Side-chain substitutions in an antibody Fv modelled against molybdopterin converting factor

The site on the small subunit of molybdopterin converting factor posed a mixed chemical problem. Greasy side chains lay among acids and arginines, so a binder had to cover nonpolar surface without stranding the charges beside it. All structures and binding effects reported here were computed, and none was measured.

Target: MAIEVRIPTILRSYTDQQKSVEGNGGTLAELFTDLDASFPGIRERLVDGGELRRFVNVYLNDEDVRFLEGIDTRLRDGDSVTILPAVAGGMR

Starting Fv: VH: EVQLQQSGPELVRPGASMKISCKASGYTFTNSYMNWVKQSHGKNLEWIGLINAKRGRISYNQKFKGKATLTVDKSSSTAYMELLSLTSEDSAVYYCARLSKSGYGDILIDYWGQGTTLTVSS VL: QAVVTQESALTTSPGETVTLTCRSSTGAVTESHYANWVQEKPDHLFTGLIGGTDVRIPGVPARFSGSLIGDKAALTITGAQTEDEAIYFCALIRKGKVVFGGGTKLTVL

Predicted structure:
């Protein structure tokens, strides 16, 4: 089961400068664990305490997962996950 | 300058359906979600559901599935809630309320409509 | 389903600091609940104050602040004013669901 994961510029140092990678998982949580196995350290930029970090936006097929099931959102083959940082204009 | 203008008060008979409108202005309608909220006697607030103004996806409170139907018309920047099979228990004030995201990705319920009073006469 | 609990009523005086709290039946309130605070004044006038736990909505006076205190969300009014007499609702948001508290009637005497 292949999930396209679109990587924001600030995280591409973890993915060898790739804009998009493939991952596997039945949920978003499993997908991020799978990505970390391939790209060590990336999960820690996305998740804290078993929840998505406050300043990370994650979209499943253009829907913000906070309005789905968050980190537990179920995934299907061919889904597209987009990771974006929150707007950096607010310091701290 | 964000405004949510709701349709006026309604008096309806039991068993009827009715539709409340919420016209948005002062922002890009498709960049947000619209909540619907019921306020009954005793001033309790009950969340009915929310709708993604861009894609039309709806999250309902399970209690209101089958009672309420949420829609949007992007061309007029208007959200709608239809209430079905009305009873006296549906008599309340109903609000639309915008749900938006801050620049930090936080979730804000920031602007409210003026409310629509629904009276279902027995 | 979660039950969100607030104080039913609080009394304060002009110039005093008062804190309203918001508790969830399902456990500690965290930043992932995106606690919101909404003010209701007479004639059904609802105004958003705080969202995302601590983010002040534009135009809201600086005396209103939000935080987490222990396992609860909190709204603090620093230097309460007579016009702050109102009903204050908290709302917790998770996984596309919103749950309102019962509201706190704040009296400013």
């Amino acid at each position: 089961m292949a999930i396209e994961v679109r990587i924001p510029t600030i995280l591409r140092s973890y993915t060898d400068q790739q804009k998009s990678v493939e991952g596997n998982g039945g949920t978003l949580a499993e997908l991020f664990t799978d990505l970390d196995a391939s790209f060590p350290g990336i999960r820690e930029r996305l998740v804290d305490g078993g929840e998505l970090r406050r300043f990370v936006n994650v979209y499943l097929n253009d829907e913000d997962v906070r309005f789905l099931e968050g980190i537990d959102t179920r995934l299907r083959d061919g889904d597209s996950v987009t990771i974006l940082p929150a707007v950096a204009g607010g310091m701290r | 300058e964000v405004q949510l203008q709701q349709s006026g008060p309604e008096l309806v008979r039991p068993g009827a359906s009715m539709k409340i409108s919420c016209k948005a202005s002062g922002y890009t309608f498709t960049n947000s979600y619209m909540n619907w909220v019921k306020q009954s006697h005793g001033k309790n607030l009950e969340w009915i559901g929310l709708i993604n103004a861009k894609r039309g996806r709806i999250s309902y409170n399970q209690k209101f599935k089958g009672k309420a139907t949420l829609t949007v018309d992007k061309s007029s920047s208007t959200a709608y809630m239809e209430l079905l099979s009305l009873t006296s228990e549906d008599s309340a004030v109903y609000y639309c309320a915008r749900l938006s995201k801050s620049g930090y990705g936080d979730i804000l319920i920031d602007y409210w409509g003026q409310g629509t009073t629904l009276t279902v006469s027995s | 389903q979660a039950v969100v609990t607030q104080e039913s009523a609080l009394t304060t005086s002009p110039g005093e600091t008062v804190t309203l709290t918001c508790r969830s039946s399902t456990g500690a309130v965290t930043e992932s609940h995106y606690a919101n605070w909404v003010q209701e004044k007479p004639d059904h006038l609802f105004t958003g104050l705080i969202g995302g736990t601590d983010v002040r909505i534009p135009g809201v006076p600086a005396r209103f602040s939000g935080s987490l205190i222990g396992d609860k969300a909190a709204l603090t009014i620093t230097g309460a004013q007579t016009e702050d007499e109102a009903i204050y609702f908290c709302a917790l948001i998770r996984k596309g669901k919103v749950v309102f508290g019962g509201g706190t009637k704040l009296t400013v005497l």

H: and L: mark the binder's heavy and light chains, each numbered sequentially, and unprefixed residues belong to the target. Each step was compared with the template, the best design up to that point.

Step 1 made L:E31W in CDR-L1. The contacts of L:Glu31 were unknown, because the starting Fv could not be placed reliably on the target. The predicted effect was stronger binding, and the variant became the template. L:Trp31 lay against Arg54, plausibly because a broad aromatic ring suits the flat, charged end of an arginine.

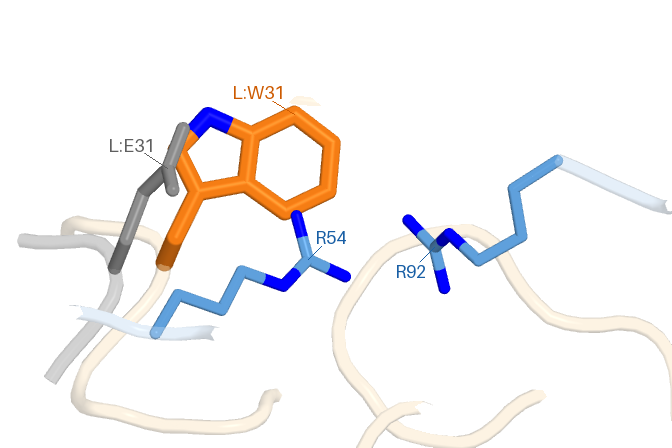
L:E31W near Arg54 and Arg92, with the old side chain gray, the new one orange and target residues blue. These views use one predicted model apiece and draw its polar contacts as dashes; the text counts only contacts that most of the models share.

Step 2 made H:G103K + H:Y104F in CDR-H3. H:Gly103 had formed a backbone hydrogen bond with Val87, while H:Tyr104 had touched Phe55, Ala88, Gly89 and Arg92 and hydrogen-bonded to the Gly89 backbone. For this binder, the pair was predicted to be roughly binding-neutral and was not kept. H:Lys103 grazed Ala86 and H:Phe104 retained only Phe55, suggesting that the contacts with the target's tail contributed little.

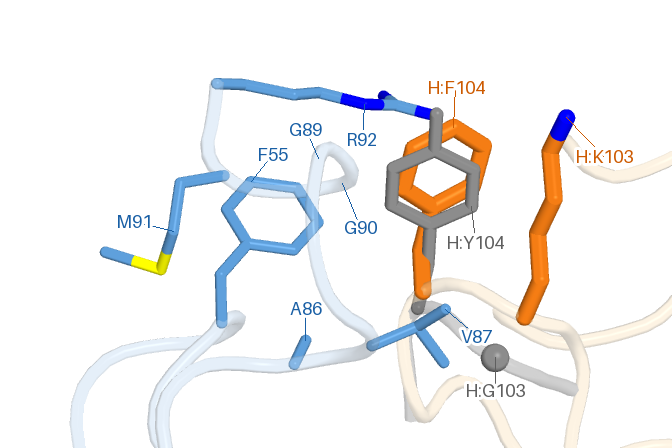
H:G103K + H:Y104F with Phe55, Ala86, Val87 and Gly89 to Arg92.

Step 3 made H:R55A + L:Y34M + L:G96D. H:Arg55 had hydrogen-bonded to the Asn61 backbone, L:Tyr34 had leaned on and hydrogen-bonded to Arg66, and L:Gly96 had bonded to Arg66 backbone to backbone. Applied to the template, the set disfavored predicted binding and was dropped. No reliable pose remained. Disturbing two partners of Arg66 may have been responsible, but no substitution was isolated.

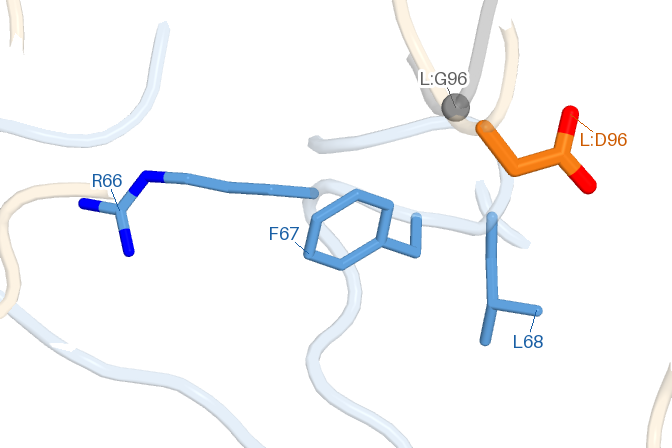
L:G96D beside Arg66, Phe67 and Leu68.

Step 4 made H:Y33W + L:R94K + L:K95M. H:Tyr33 had hydrogen-bonded to Glu63 and touched Phe67, L:Arg94 had formed a salt bridge with Glu51, and L:Lys95 had bridged to Asp72 while lying along Glu69. The expected effect on affinity was strongly detrimental, and the template stood. The pose became uncertain, leaving the bulkier ring and the loss of a polar partner for Asp72 as possible causes only.

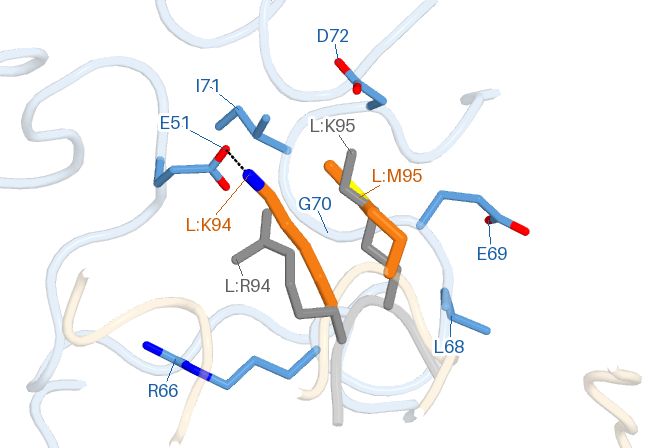
L:R94K + L:K95M near Glu51, Glu69 and Asp72.

Step 5 made H:R57Y + H:Y104M + H:G105N. H:Arg57 had touched Leu68, formed a salt bridge with Glu63 and hydrogen-bonded to the Phe67 backbone. H:Tyr104 had spanned Phe55 and the tail, and H:Gly105 had only brushed Asn57 and Arg66. Due to these substitutions, the modelled interaction was reinforced, and all three were carried forward. H:Tyr57 gave up the salt bridge but kept the hydrogen bond and added contact with Phe67, while H:Met104 held Phe55. H:Asn105 hydrogen-bonded to Asn57, touched Ala86 and bonded to Arg66 through its backbone. Elsewhere, H:Leu50 reached Phe67 and H:Arg55 paired with Asp62. Fuller coverage of Phe67 and the new polar bonds probably shared the credit.

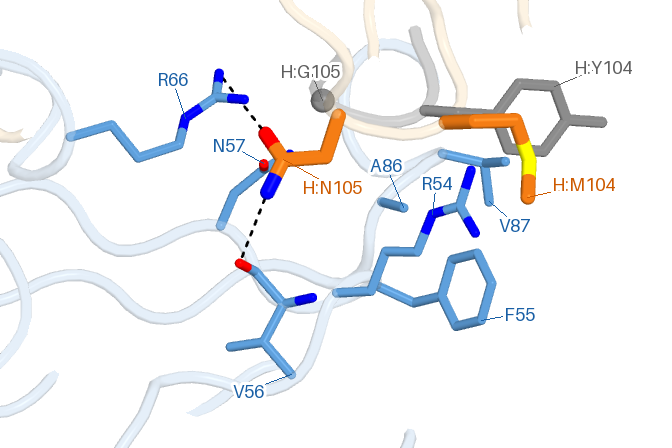
H:Y104M + H:G105N near Phe55, Asn57, Arg66 and Ala86.

Step 6 made H:Y33M + H:Y57L + L:Y34H + L:D54N. The heavy-chain tyrosines had both engaged Glu63 and Phe67, L:Tyr34 had rested against Arg66, and L:Asp54 had formed a salt bridge with Arg54. The computed effect was much weaker binding, and the set was discarded. H:Met33 kept only Phe67 and H:Leu57 only Glu63, while L:His34 and L:Asn54 scarcely reached their arginines. The loss may have been cumulative across these patches.

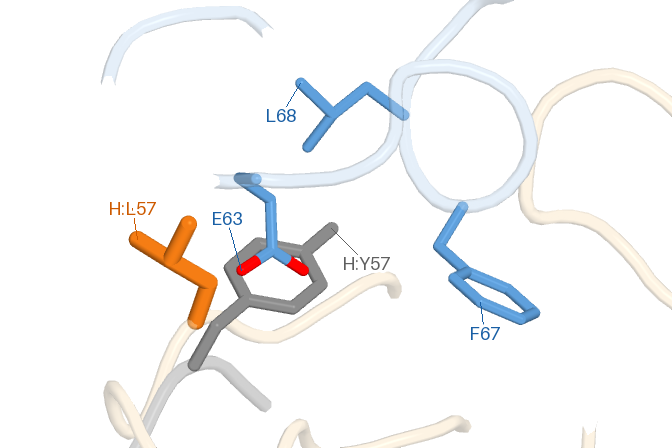
H:Y57L beside Glu63, Phe67 and Leu68.

Step 7 made H:N52F + H:L99F. H:Asn52 had hydrogen-bonded to Glu63, and H:Leu99 had touched Phe67. For this binder, the pair was predicted to hinder binding severely and was rejected. The new rings met the same partners, but Glu63 lost its hydrogen bonds from both H:Asn52 and H:Tyr33, and H:Leu50 left Phe67. Covering a carboxylate with a ring that cannot donate a hydrogen bond was a plausible cost, as was crowding around Phe67.

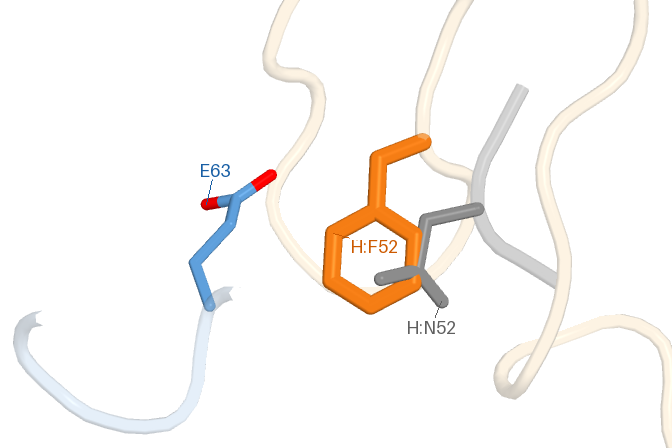
H:N52F beside Glu63.

Step 8 made H:R55N in CDR-H2, where the arginine had bonded to the Asn61 backbone and formed a salt bridge with Asp62. Applied to the template, it was about binding-neutral in the model and was not retained. H:Asn55 hydrogen-bonded to Glu63 instead, which suggested that a neutral donor could stand in for the charge.

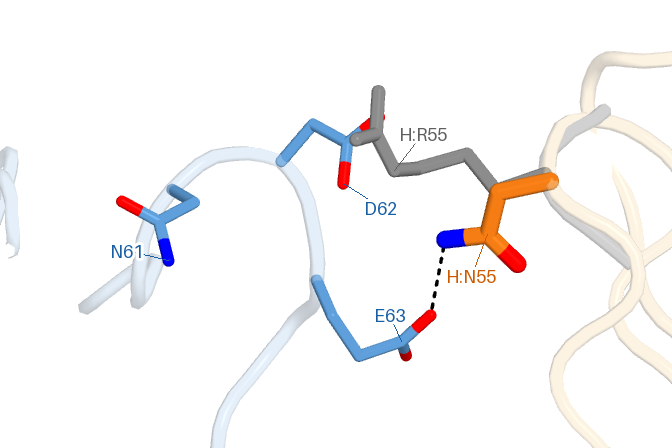
H:R55N with Asn61, Asp62 and Glu63.

Step 9 made H:L99I + H:G103S. H:Leu99 had touched Phe67, and H:Gly103 by then only skimmed Ala86. The expected effect on affinity was beneficial, and both entered the template. H:Ile99 stayed against Phe67, H:Ser103 lightly met Val87 and Ala88, and L:Tyr34 regained its hydrogen bond to Arg66. These small shifts did not clearly explain the gain.

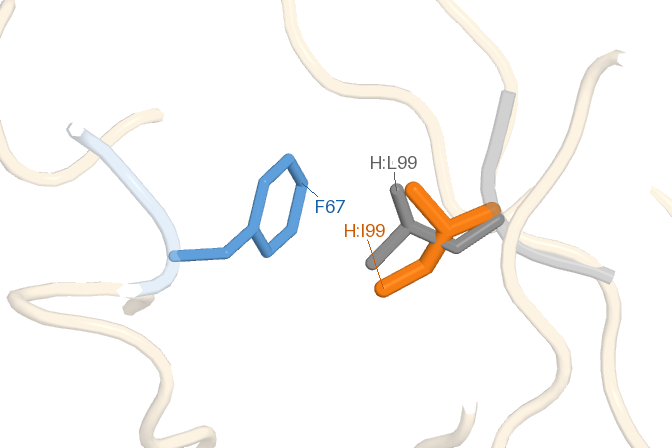
H:L99I beside Phe67.

Step 10 made H:Y33N in CDR-H1, replacing the ring that had touched Phe67 and hydrogen-bonded to Glu63. Due to this substitution, the predicted interaction was undermined, and the tyrosine stayed. H:Asn33 still touched Phe67 and bonded to its backbone, and H:Lys54 gained a salt bridge with Glu63. However, H:Leu50, H:Arg55 and H:Tyr57 each lost contact with a partner, so tyrosine's particular shape may have supported the neighboring packing.

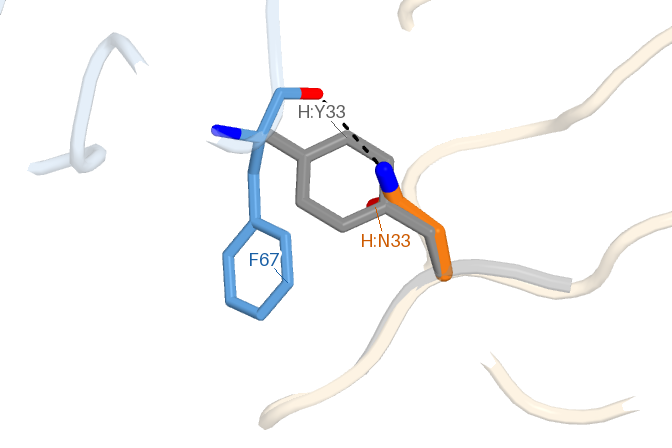
H:Y33N beside Phe67, with the old binder laid onto the new pose.

Step 11 made H:R55S + L:S32N + L:R94H + L:K95Q. H:Arg55, L:Arg94 and L:Lys95 had formed salt bridges with Asp62, Glu51 and Asp72, respectively. L:Lys95 had also met Glu69 and the Arg66 backbone, whereas L:Ser32 had no steady partner. The predicted effect was stronger binding, and all four were adopted. H:Ser55 hydrogen-bonded to Glu63, L:His94 to Glu51, and L:Gln95 to Asp72 and the Glu69 backbone, while L:Asn32 brushed Glu51 and Leu52. H:Met104 gained Val87, and H:Tyr33 lost its bond to Glu63. Neutral donors may have satisfied these acids at a lower cost in shed water, although individual contributions were unresolved.

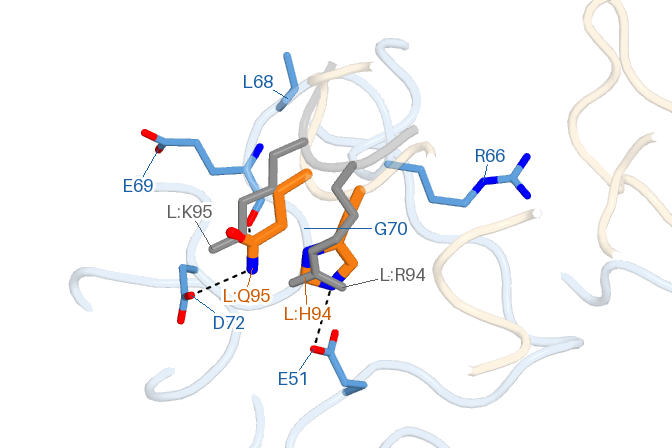
L:R94H + L:K95Q near Glu51, Glu69 and Asp72.

Step 12 made H:S103Y, at a serine then just grazing Ala86. For this binder, it was predicted to be essentially binding-neutral, and serine was retained. H:Tyr103 settled against Val87, but contact at this apparently peripheral spot seemed to count for little.

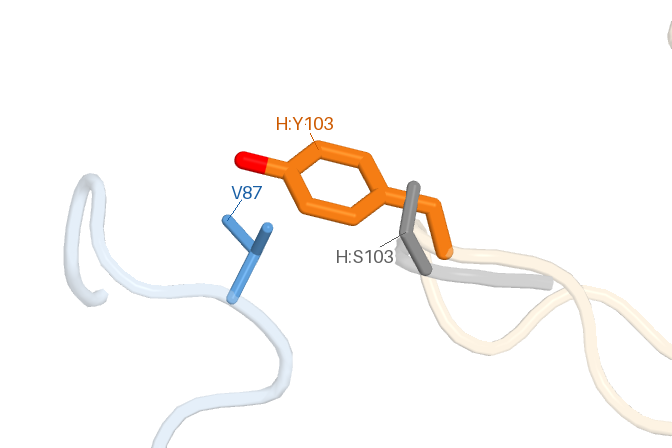
H:S103Y beside Val87.

Step 13 made H:I107R, where isoleucine had nestled against Arg66 and Phe67. Applied to the template, it strongly disfavored predicted binding and was set aside. H:Arg107 kept Phe67 and formed a salt bridge with Asp64, but sat close to the like charge of Arg66. H:Lys101 lost its own bridge to Asp64, and H:Asn105 its bond to Asn57. The arginine probably just displaced an existing ion pair while forcing charge into a nonpolar niche.

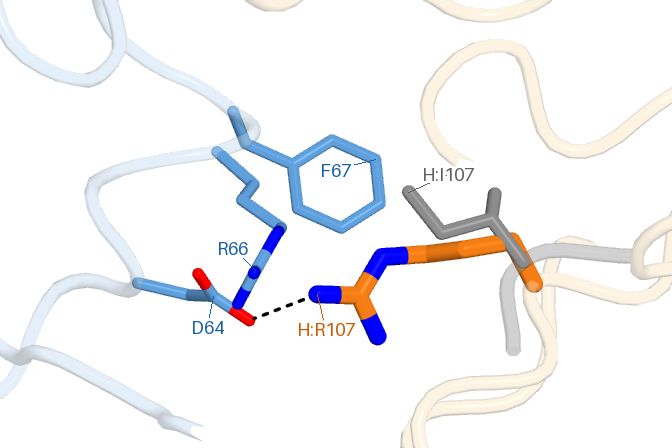
H:I107R with Asp64, Arg66 and Phe67.

Step 14 made L:G52R in CDR-L2, at a glycine in marginal contact with Arg54. The expected effect on affinity was strongly detrimental, and glycine was kept. L:Arg52 only skimmed Arg54 and Phe55, and the pose shifted. H:Asp106 paired with Arg66 but approached the like-charged Asp64, and the links from H:Lys101 to Asp64 and H:Asn105 to Asn57 broke. There was probably no room for a long, positive side chain.

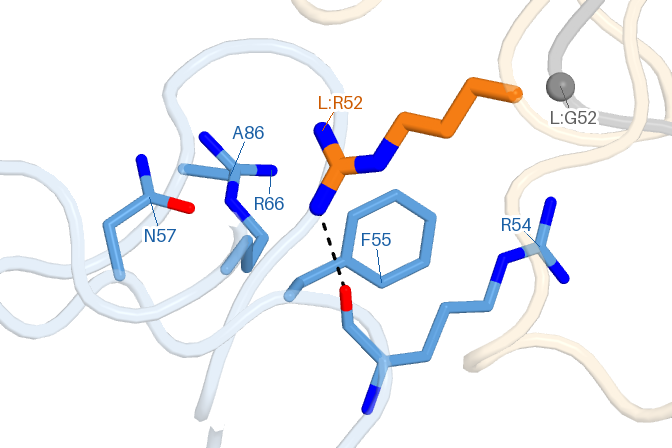
L:G52R near Arg54, Phe55, Asn57 and Arg66.

Step 15 made H:D106E, where aspartate had formed a salt bridge with Arg54. Under this substitution, the modelled interaction was largely undisturbed, and the template was unchanged. H:Glu106 made the same bridge, suggesting that either length could deliver the charge.

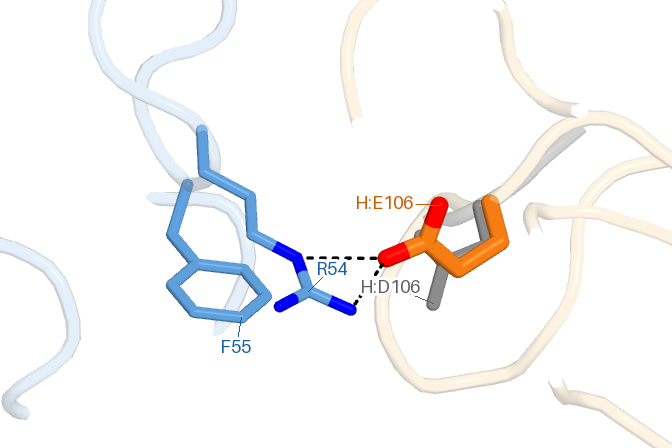
H:D106E with Arg54 and Phe55.

The best design was the template from step 11, carrying the substitutions of steps 1, 5, 9 and 11. It had a confidently modelled interface and was predicted to bind far better than the start.

Final Fv: VH: EVQLQQSGPELVRPGASMKISCKASGYTFTNSYMNWVKQSHGKNLEWIGLINAKSGYISYNQKFKGKATLTVDKSSSTAYMELLSLTSEDSAVYYCARISKSSMNDILIDYWGQGTTLTVSS VL: QAVVTQESALTTSPGETVTLTCRSSTGAVTWNHYANWVQEKPDHLFTGLIGGTDVRIPGVPARFSGSLIGDKAALTITGAQTEDEAIYFCALIHQGKVVFGGGTKLTVL

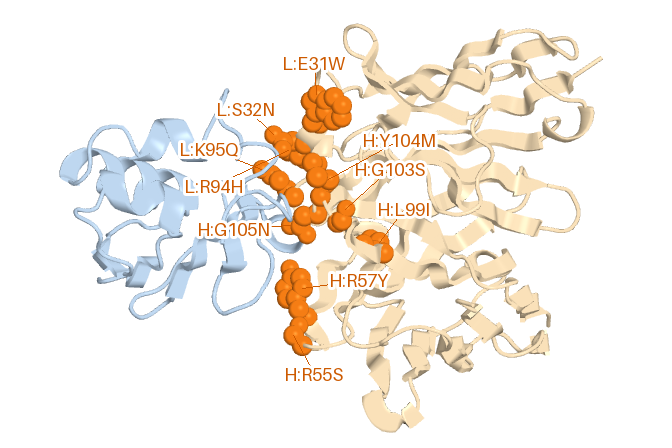
The final complex, with the target pale blue, the binder pale orange and side chains that differ from the start as orange spheres.

The predictions favored surrounding Phe67 with H:Tyr33 and aliphatic side chains at H:50, H:99 and H:107, with H:Tyr57 over neighboring Leu68 and H:Met104 against Phe55 and Val87. Arg54 was best served by an aromatic at L:31 and acids at L:54 and H:106, and Arg66 by L:Tyr34 and the backbones of L:Gly96 and H:Asn105. The favored design paired H:Asn105 with Asn57 and H:Lys101 with Asp64, and met Glu63, Glu51 and Asp72 with neutral hydrogen-bonding groups at H:52, H:55, L:94 and L:95. Several of these preferences rested on grouped substitutions or final contacts alone. H:103 tolerated varied side chains. The predictions argued against arginine at H:107 or L:52, against replacing H:Tyr33, and against placing phenylalanines at H:52 and H:99 together.